# Fitting a minibinder to bacterial single-stranded DNA-binding protein

A lone tryptophan sits among the strands of this binding site, sharing the surface with hydrophobic, polar and charged side chains. It belongs to our target, a bacterial single-stranded DNA-binding protein.

Target sequence: MNSVSLTGYLVANIESTEKGFVNFLLIAPRSASPGGTPRTDAIPCSCSGSEAAFAKAYLKKGSNIKVTGSIRVYGKEWCVNVNKISIGT

Starting minibinder, 92 residues: SPRPLTDDDLRRVIRRAPKGLSDEEYERIARRIIERVEESGQDFEDVLAMMYTIMMRMYNKGGGMSDEEMMAVFRFLRILVRVYNEWREENN

Predicted structure:
Amino acid sequence: MNSVSLTGYLVANIESTEKGFVNFLLIAPRSASPGGTPRTDAIPCSCSGSEAAFAKAYLKKGSNIKVTGSIRVYGKEWCVNVNKISIGT
Amino acid sequence: SPRPLTDDDLRRVIRRAPKGLSDEEYERIARRIIERVEESGQDFEDVLAMMYTIMMRMYNKGGGMSDEEMMAVFRFLRILVRVYNEWREENN
């Protein structure tokens, strides 16, 4: 099983591209220890096809979303390969 | 002088990041960025957004940045956020 589900918000607008895929950075909150400083992670995400079209059309800086997908590893690097984007609220 | 980090400053950082730097080098650069952000009164997430945008413009522009270079910059941005979390805990 290679499955991930994350919620967070976009750090910045989706940049215009002619590529068949879209990359974005998801700011995902971590669970904080009681009394500790809240933490976040910067999660690189990639999507293609209908999800890329959706992201370009509807997502902007600060959009709260849920992503589901899988981890894809490239040497020492990795990203979430996104299957589904859902807008939160 | 507590000058805000500019687009040109951040562009220079983005061009350095994919040059095969170690995690320790990334951490040193990240701490310096965070110190500049805090001294100038800039918002960290705005600076993070600027860096992401610069990187994506380079990547989406033909011949500007390879897939491997883009992924290295994403790794740097993850380290930057981690170091910022640690800085906040130290300076709470």
């Amino acid at each position: 099983m290679n499955s991930v589900s994350l919620t967070g918000y976009l750090v910045a607008n989706i940049e215009s591209t002619e590529k068949g895929f879209v990359n974005f950075l998801l700011i995902a909150p971590r669970s904080a220890s009681p009394g500790g400083t809240p933490r976040t992670d910067a999660i690189p995400c990639s999507c293609s096809g209908s999800e890329a079209a959706f992201a370009k059309a509807y997502l902007k800086k600060g959009s709260n979303i849920k992503v589901t997908g899988s981890i894809r590893v490239y040497g020492k690097e990795w990203c979430v390969n996104v299957n589904k984007i859902s807008i939160g609220t | 002088s507590p000058r805000p980090l500019t687009d040109d400053d951040l562009r220079r950082v983005i061009r350095r990041a994919p040059k095969g730097l170690s995690d320790e080098e990334y951490e040193r650069i990240a701490r310096r960025i965070i110190e500049r952000v805090e001294e100038s009164g800039q918002d960290f997430e705005d600076v993070l957004a600027m860096m992401y945008t610069i990187m994506m413009r380079m990547y989406n522009k033909g011949g500007g940045m390879s897939d491997e270079e883009m992924m290295a910059v994403f790794r740097f941005l993850r380290i930057l956020v981690r170091v910022y979390n640690e800085w906040r805990e130290e300076n709470n």

The binder meets the target through its third and fourth helices. Each mutant is made from the best design so far, called the working design, and compared with it. All structures and shifts in binding are predictions, not measurements.

## Mutant 1: A49I and R88N

Would you expect A49I with R88N to help this binder engage the target?

Result: No, the pair is predicted to hinder engagement greatly.

Binder A49, in helix 3, rests against target V11, while binder R88, in helix 4, meets target T37. The mutant cannot be placed reliably, so its contacts are unknown. A branched isoleucine may be too bulky where alanine fits, but either change could be responsible.

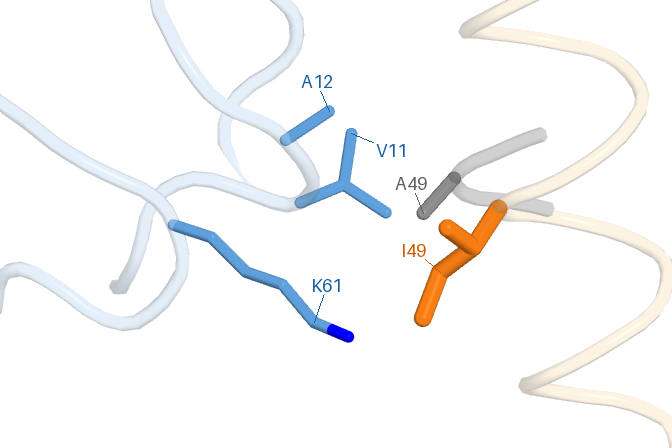
Binder change A49I, with the old side chain gray, the new one orange, and target V11, A12 and K61 blue. The close-ups each come from a single predicted structure, whose polar contacts are dashed; the text counts only contacts that most of the models share.

## Mutant 2: G20D and E68R

Is the G20D and E68R mutant better, worse or the same as the working design for binding the target?

Result: Better, by prediction. Both changes are carried forward.

Binder position 20 lies in a loop and position 68 in helix 4. Neither keeps a steady hold on the target before or after, so the contacts do not explain the gain.

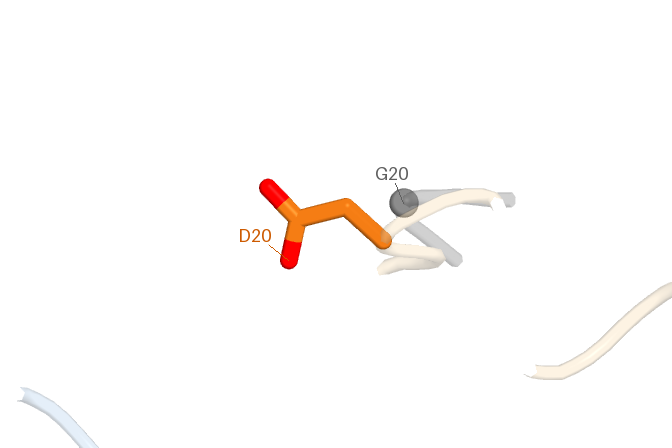
Binder change G20D, with no target residue near enough to draw.

## Mutant 3: N60Q and R78Q

Is N60Q with R78Q harmful or helpful?

Result: Very harmful, according to the prediction.

In helix 3, binder N60 hydrogen-bonds to target T17 and the backbone of S16. The longer glutamine still touches T17 but makes neither bond. In helix 4, binder R78 lies against target A42, P44 and W78, the tryptophan. Its replacement meets target P44, Y74 and E77, hydrogen-bonding to Y74 and the W78 backbone.

The whole binder shifts, gaining a salt bridge to target K76 and contacts with I27 and T40, but losing its links to Y9 and K61. The new interactions apparently fail to replace the old, though neither change can be singled out.

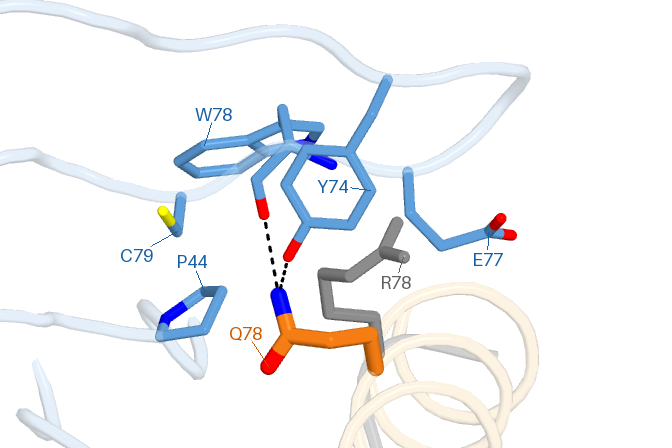
Binder change R78Q, with the old binder laid onto the new pose, beside target P44, Y74, E77, W78 and C79.

## Mutant 4: A49M and N85D

True or false: A49M with N85D makes this a weaker binder.

Result: True, predicted binding becomes weaker.

Methionine at binder position 49 reaches beyond target V11 to A12 and K61, while contacts elsewhere with target L25, E15 and P44 drop away. In helix 4, binder D85 keeps the asparagine's contact with target R39 and its hydrogen bond to the T40 backbone. Bulk at 49 may unsettle the fit, although the new charge at 85 could also matter.

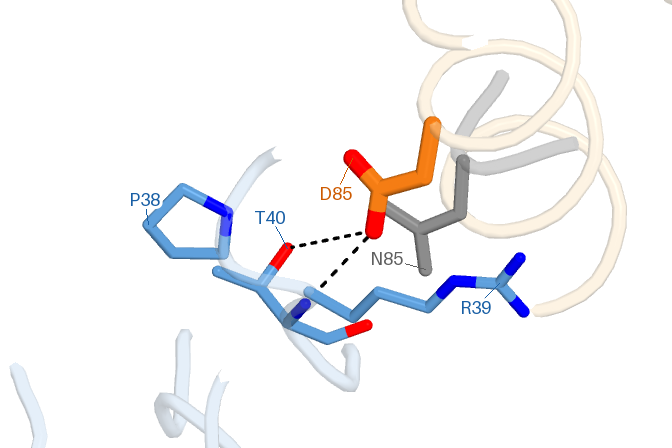
Binder change N85D beside target P38, R39 and T40.

## Mutant 5: E45D

Is E45D likely to make the binder stickier toward the target?

Result: No, it is predicted to be less sticky.

Binder E45, in helix 3, lies against target Y9 and hydrogen-bonds to it. Aspartate keeps the charge but is one carbon shorter, and it only grazes target Y9 and V11, without the bond. This single change suggests that the carboxylate needs glutamate's reach.

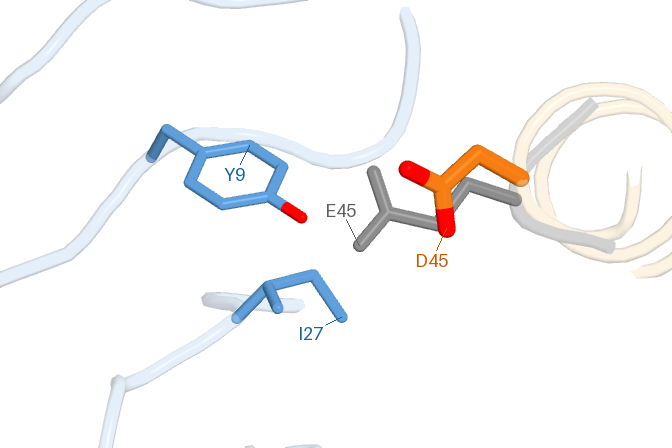
Binder change E45D beside target Y9 and I27.

## Mutant 6: E45M and M56Y

Would you expect E45M with M56Y to help the binder engage?

Result: No, computed engagement is far poorer.

Methionine at binder position 45 has length but no carboxylate. It loses the hydrogen bond and merely brushes target Y9, V11 and I27. Further along helix 3, binder Y56 meets target E15 and N23, as M56 does. The missing Y9 bond is a plausible cause, though the bulky tyrosine may add to the cost.

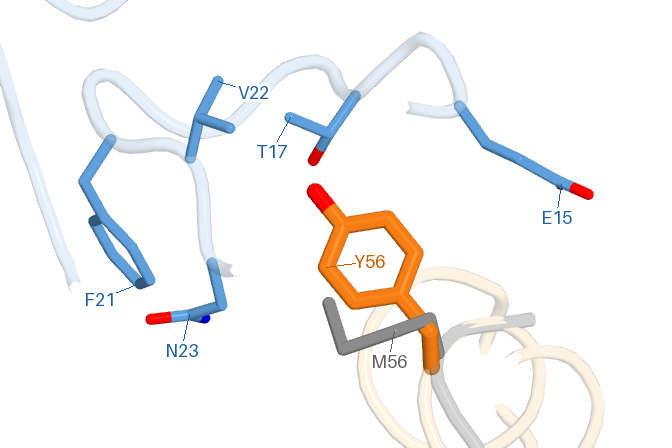
Binder change M56Y beside target E15, T17, F21, V22 and N23.

## Mutant 7: Y52M

Is Y52M better, worse or the same as the working design?

Result: Better in predicted binding. Y52M joins G20D and E68R in the working design.

Binder Y52, in helix 3, covers target V11, A12, F24 and L25 and hydrogen-bonds to the N23 backbone. Methionine gives up the bond but keeps those hydrophobic neighbors. Meanwhile, binder L77 gains contact with target L25, and binder V81 loses target D41. A flexible, nonpolar chain may suit this patch better than a rigid ring with a hydroxyl to satisfy.

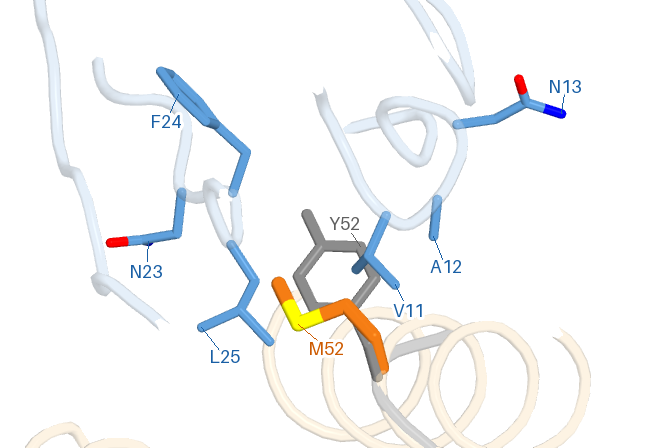
Binder change Y52M beside target V11, A12, N13, N23, F24 and L25.

## Mutant 8: M56Q and F74M

True or false: M56Q with F74M weakens binding.

Result: False; predicted binding hardly shifts, and neither change is kept.

Binder Q56 stays against target E15 and trades the N23 contact for hydrogen bonds to the N13 and E15 backbones. In helix 4, binder F74 spans target N23, L25 and P44, whereas methionine retains only P44. Both changes may be tolerated, or a gain may offset a loss.

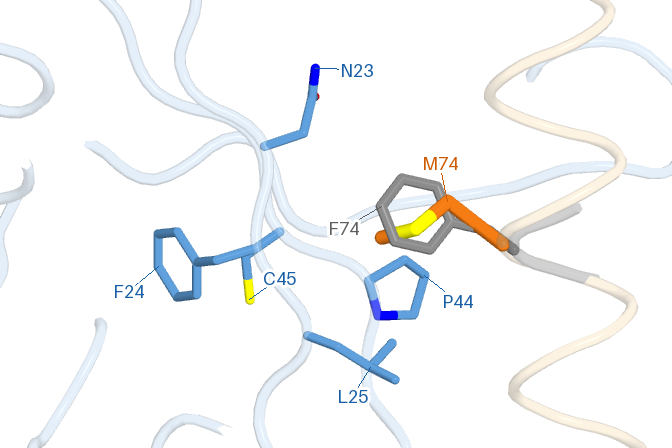
Binder change F74M beside target N23, F24, L25, P44 and C45.

## Mutant 9: R78N

Is R78N harmful or helpful?

Result: Harmful, as modelled.

The long arginine at binder position 78 runs along target A42, P44 and W78. Asparagine replaces all that packing with a hydrogen bond to the A42 backbone. Arginine probably serves here as a broad contact surface, which a short amide cannot supply.

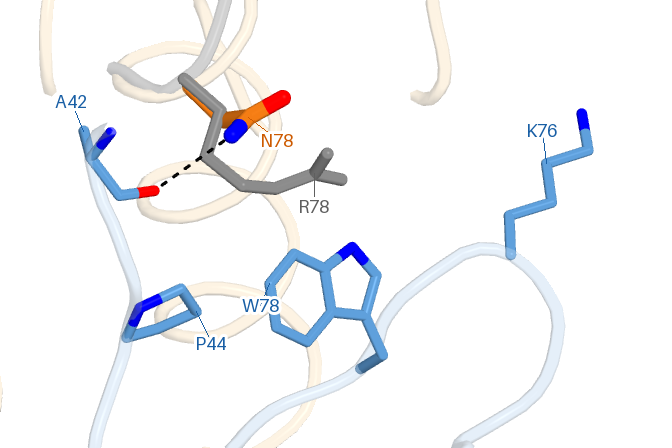
Binder change R78N beside target A42, P44, K76 and W78.

## Mutant 10: E27R and M71L

Is E27R with M71L likely to make the binder stickier?

Result: No, predicted stickiness is about unchanged, and the working design stands.

Binder position 27, in helix 2, has no lasting target contact with either charge. In helix 4, binder M71 touches target Y74, E77 and W78. Leucine keeps the first two, so reaching the tryptophan from this position seems dispensable.

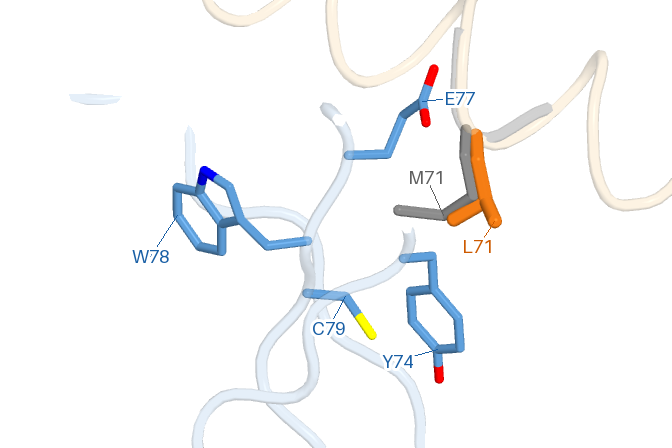
Binder change M71L beside target Y74, E77, W78 and C79.

## Mutant 11: F74Y and E89D

Would you expect F74Y with E89D to help engagement?

Result: No, the pair is expected to hinder it.

Tyrosine at binder position 74 keeps target L25 and P44 but loses N23. Near the end of helix 4, binder D89 preserves the glutamate's salt bridge to target R39. Binder L77 also leaves target L25, while binder R78 gains a salt bridge to target E77. The added hydroxyl may sit poorly among hydrophobic neighbors, but the shorter acid could contribute too.

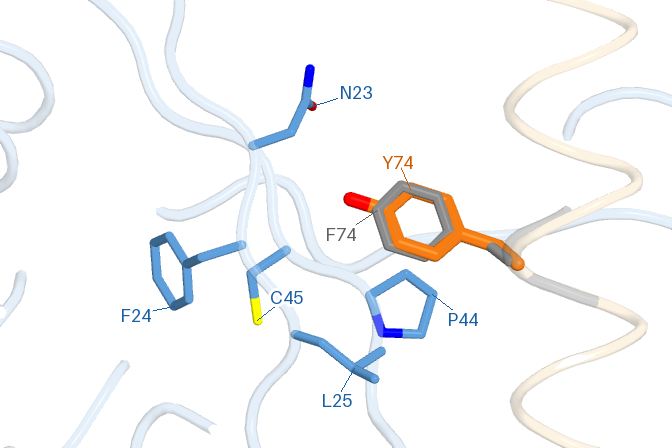
Binder change F74Y beside target N23, F24, L25, P44 and C45.

## Mutant 12: F74E

Does F74E bind better, worse or the same as the working design?

Result: Far worse, by prediction.

Binder F74 lies over target N23, L25 and P44. With glutamate there, no dependable arrangement of the complex emerges. Burying a charge against leucine and proline is costly, which probably explains why this mutant fares so much worse than the one carrying methionine here.

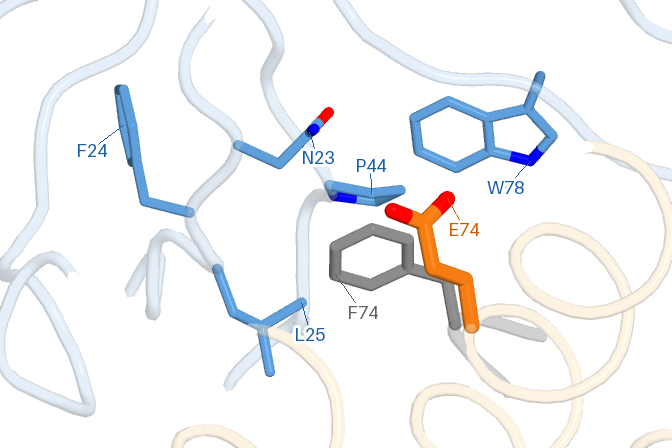
Binder change F74E, with the mutant laid onto the earlier design's pose, beside target N23, F24, L25, P44 and W78.

## Mutant 13: E69A and M71L

Is E69A with M71L harmful or helpful?

Result: Neither, the prediction suggests, and the pair is set aside.

Binder position 69, in helix 4, forms no consistent target contact as glutamate or alanine. Binder L71 again keeps target Y74 and E77 while letting go of W78. The same outcome with a different companion change strengthens the case that leucine is acceptable here.

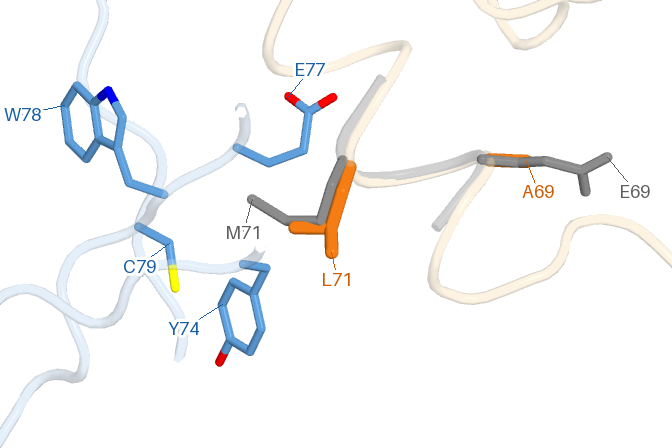
Binder changes M71L and E69A, with target Y74, E77, W78 and C79.

## Mutant 14: E45L and F74L

True or false: E45L with F74L makes this a weaker binder.

Result: True, it is computed to be weaker.

Binder L45 cannot make glutamate's hydrogen bond and only skims target Y9 and V11. Binder L74 loses target N23 and L25 and scarcely reaches P44, while binder R78 loses target A42. Being hydrophobic is apparently no guarantee of a fit, though the cost cannot be divided between the two leucines.

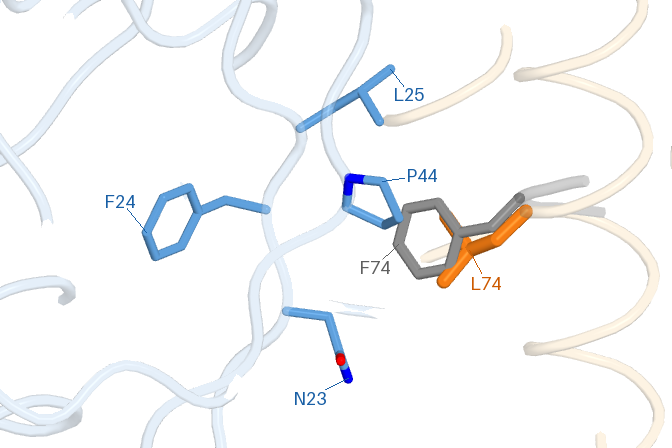
Binder change F74L beside target N23, F24, L25 and P44.

## Mutant 15: D7E and A49G

Is D7E with A49G likely to make the binder stickier?

Result: Yes, it is predicted to be stickier. Both changes enter the working design.

Binder position 7, in helix 1, has no steady target partner either way. Binder A49 by now touches target V11, A12 and K61, whereas glycine just brushes V11 and A12. Binder E45 gains target V11, and binder M52 loses target V11 and A12. Removing the methyl group may let helix 3 settle more comfortably, consistent with the poor showing of larger residues at 49. D7E may nevertheless share the credit.

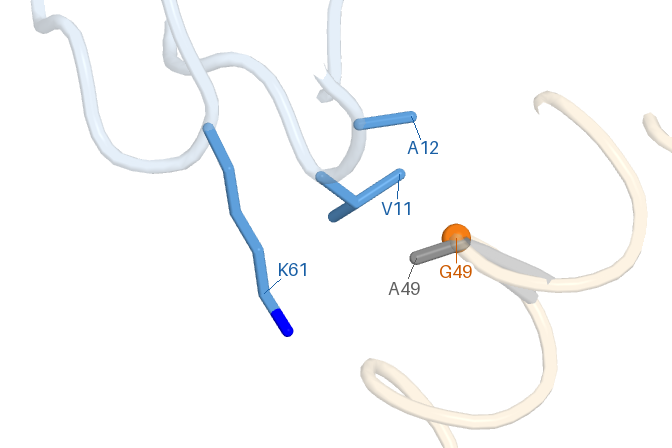
Binder change A49G beside target V11, A12 and K61.

## Mutant 16: E45I and V81S

Would you expect E45I with V81S to help the binder engage?

Result: No, predicted engagement falls sharply.

Binder I45 loses the hydrogen bond to target Y9 and makes only glancing contact with Y9, V11 and I27. In helix 4, binder V81 nestles against target D41 and A42, which the smaller serine hardly reaches. Loosening both helices at once may explain the size of the loss.

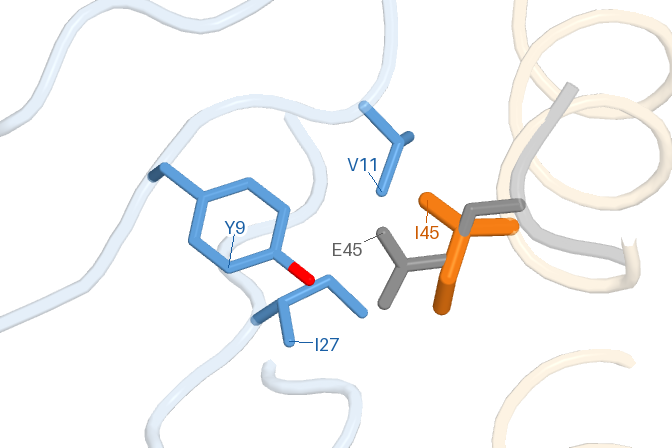
Binder change E45I beside target Y9, V11 and I27.

## Mutant 17: M56Q and M71L

Is the M56Q and M71L mutant better, worse or the same as the working design?

Result: About the same in predicted binding, so neither change is adopted.

Binder Q56 again exchanges contact with target N23 for hydrogen bonds to the N13 and E15 backbones, and binder L71 again releases target W78. The new bonds may only repay the cost of pulling polar groups away from water.

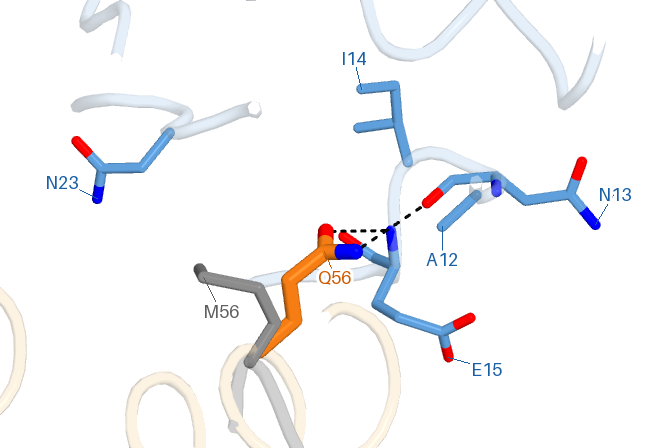
Binder change M56Q beside target A12, N13, I14, E15 and N23.

## Mutant 18: E45A and R88P

Is E45A with R88P harmful or helpful?

Result: Harmful, going by the prediction.

Binder A45 loses target Y9 altogether and is left with a faint touch on V11. Binder R88 meets target T37 and by now hydrogen-bonds to the P38 backbone. Proline does neither and may distort helix 4. Binder N85 gains a backbone hydrogen bond to target R39, apparently too little to compensate.

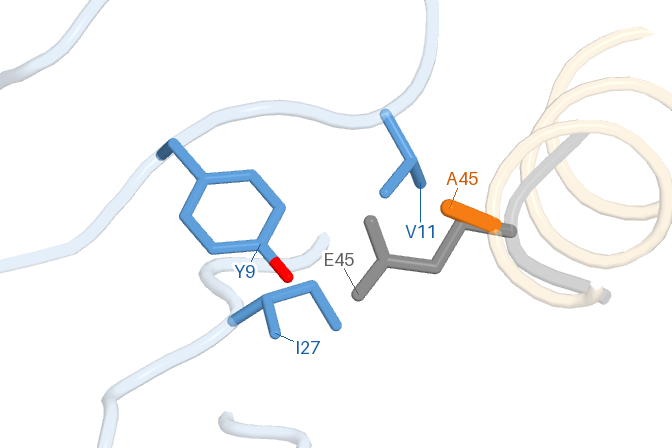
Binder change E45A beside target Y9, V11 and I27.

## The design with D7E, G20D, A49G, Y52M and E68R

The overall best is mutant 15, which carries these five changes. It is predicted to bind far better than the starting design, and its interface is modelled with confidence.

Final sequence: SPRPLTEDDLRRVIRRAPKDLSDEEYERIARRIIERVEESGQDFEDVLGMMMTIMMRMYNKGGGMSDREMMAVFRFLRILVRVYNEWREENN

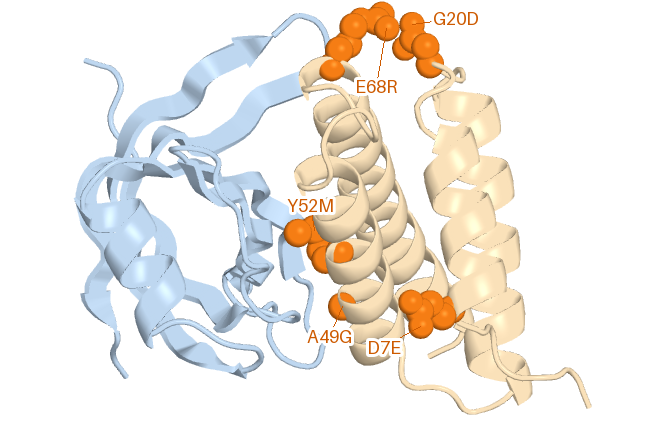
The whole final complex, with the target pale blue, the binder pale orange, and side chains that differ from the start as orange spheres.

## What this target wants from a binder

On binder helix 3, the predictions favor glutamate at 45, long enough to hydrogen-bond to target Y9. Every mutant that replaces it fares worse. They prefer methionine to tyrosine at 52, against target F24 and L25. Paired changes also point, less firmly, to a tiny residue at 49 and to asparagine at 60, which bonds to target S16 and T17.

On helix 4, they favor phenylalanine at 74 over target L25 and P44, with methionine a possible substitute, and a long arginine at 78 along target A42, P44 and W78. Binder V81, N85, R88 and E89 extend the interface along target residues 37 to 42, though none is tested alone. Glutamine at binder position 56 and leucine at 71 appear acceptable but bring no evident gain.

The predictions argue against shortening binder residues 45 or 78, placing a negative charge at 74 and, more tentatively, adding bulk at 49. On this surface, they tend to favor side chains of suitable reach and fit over simply adding hydrogen bonds.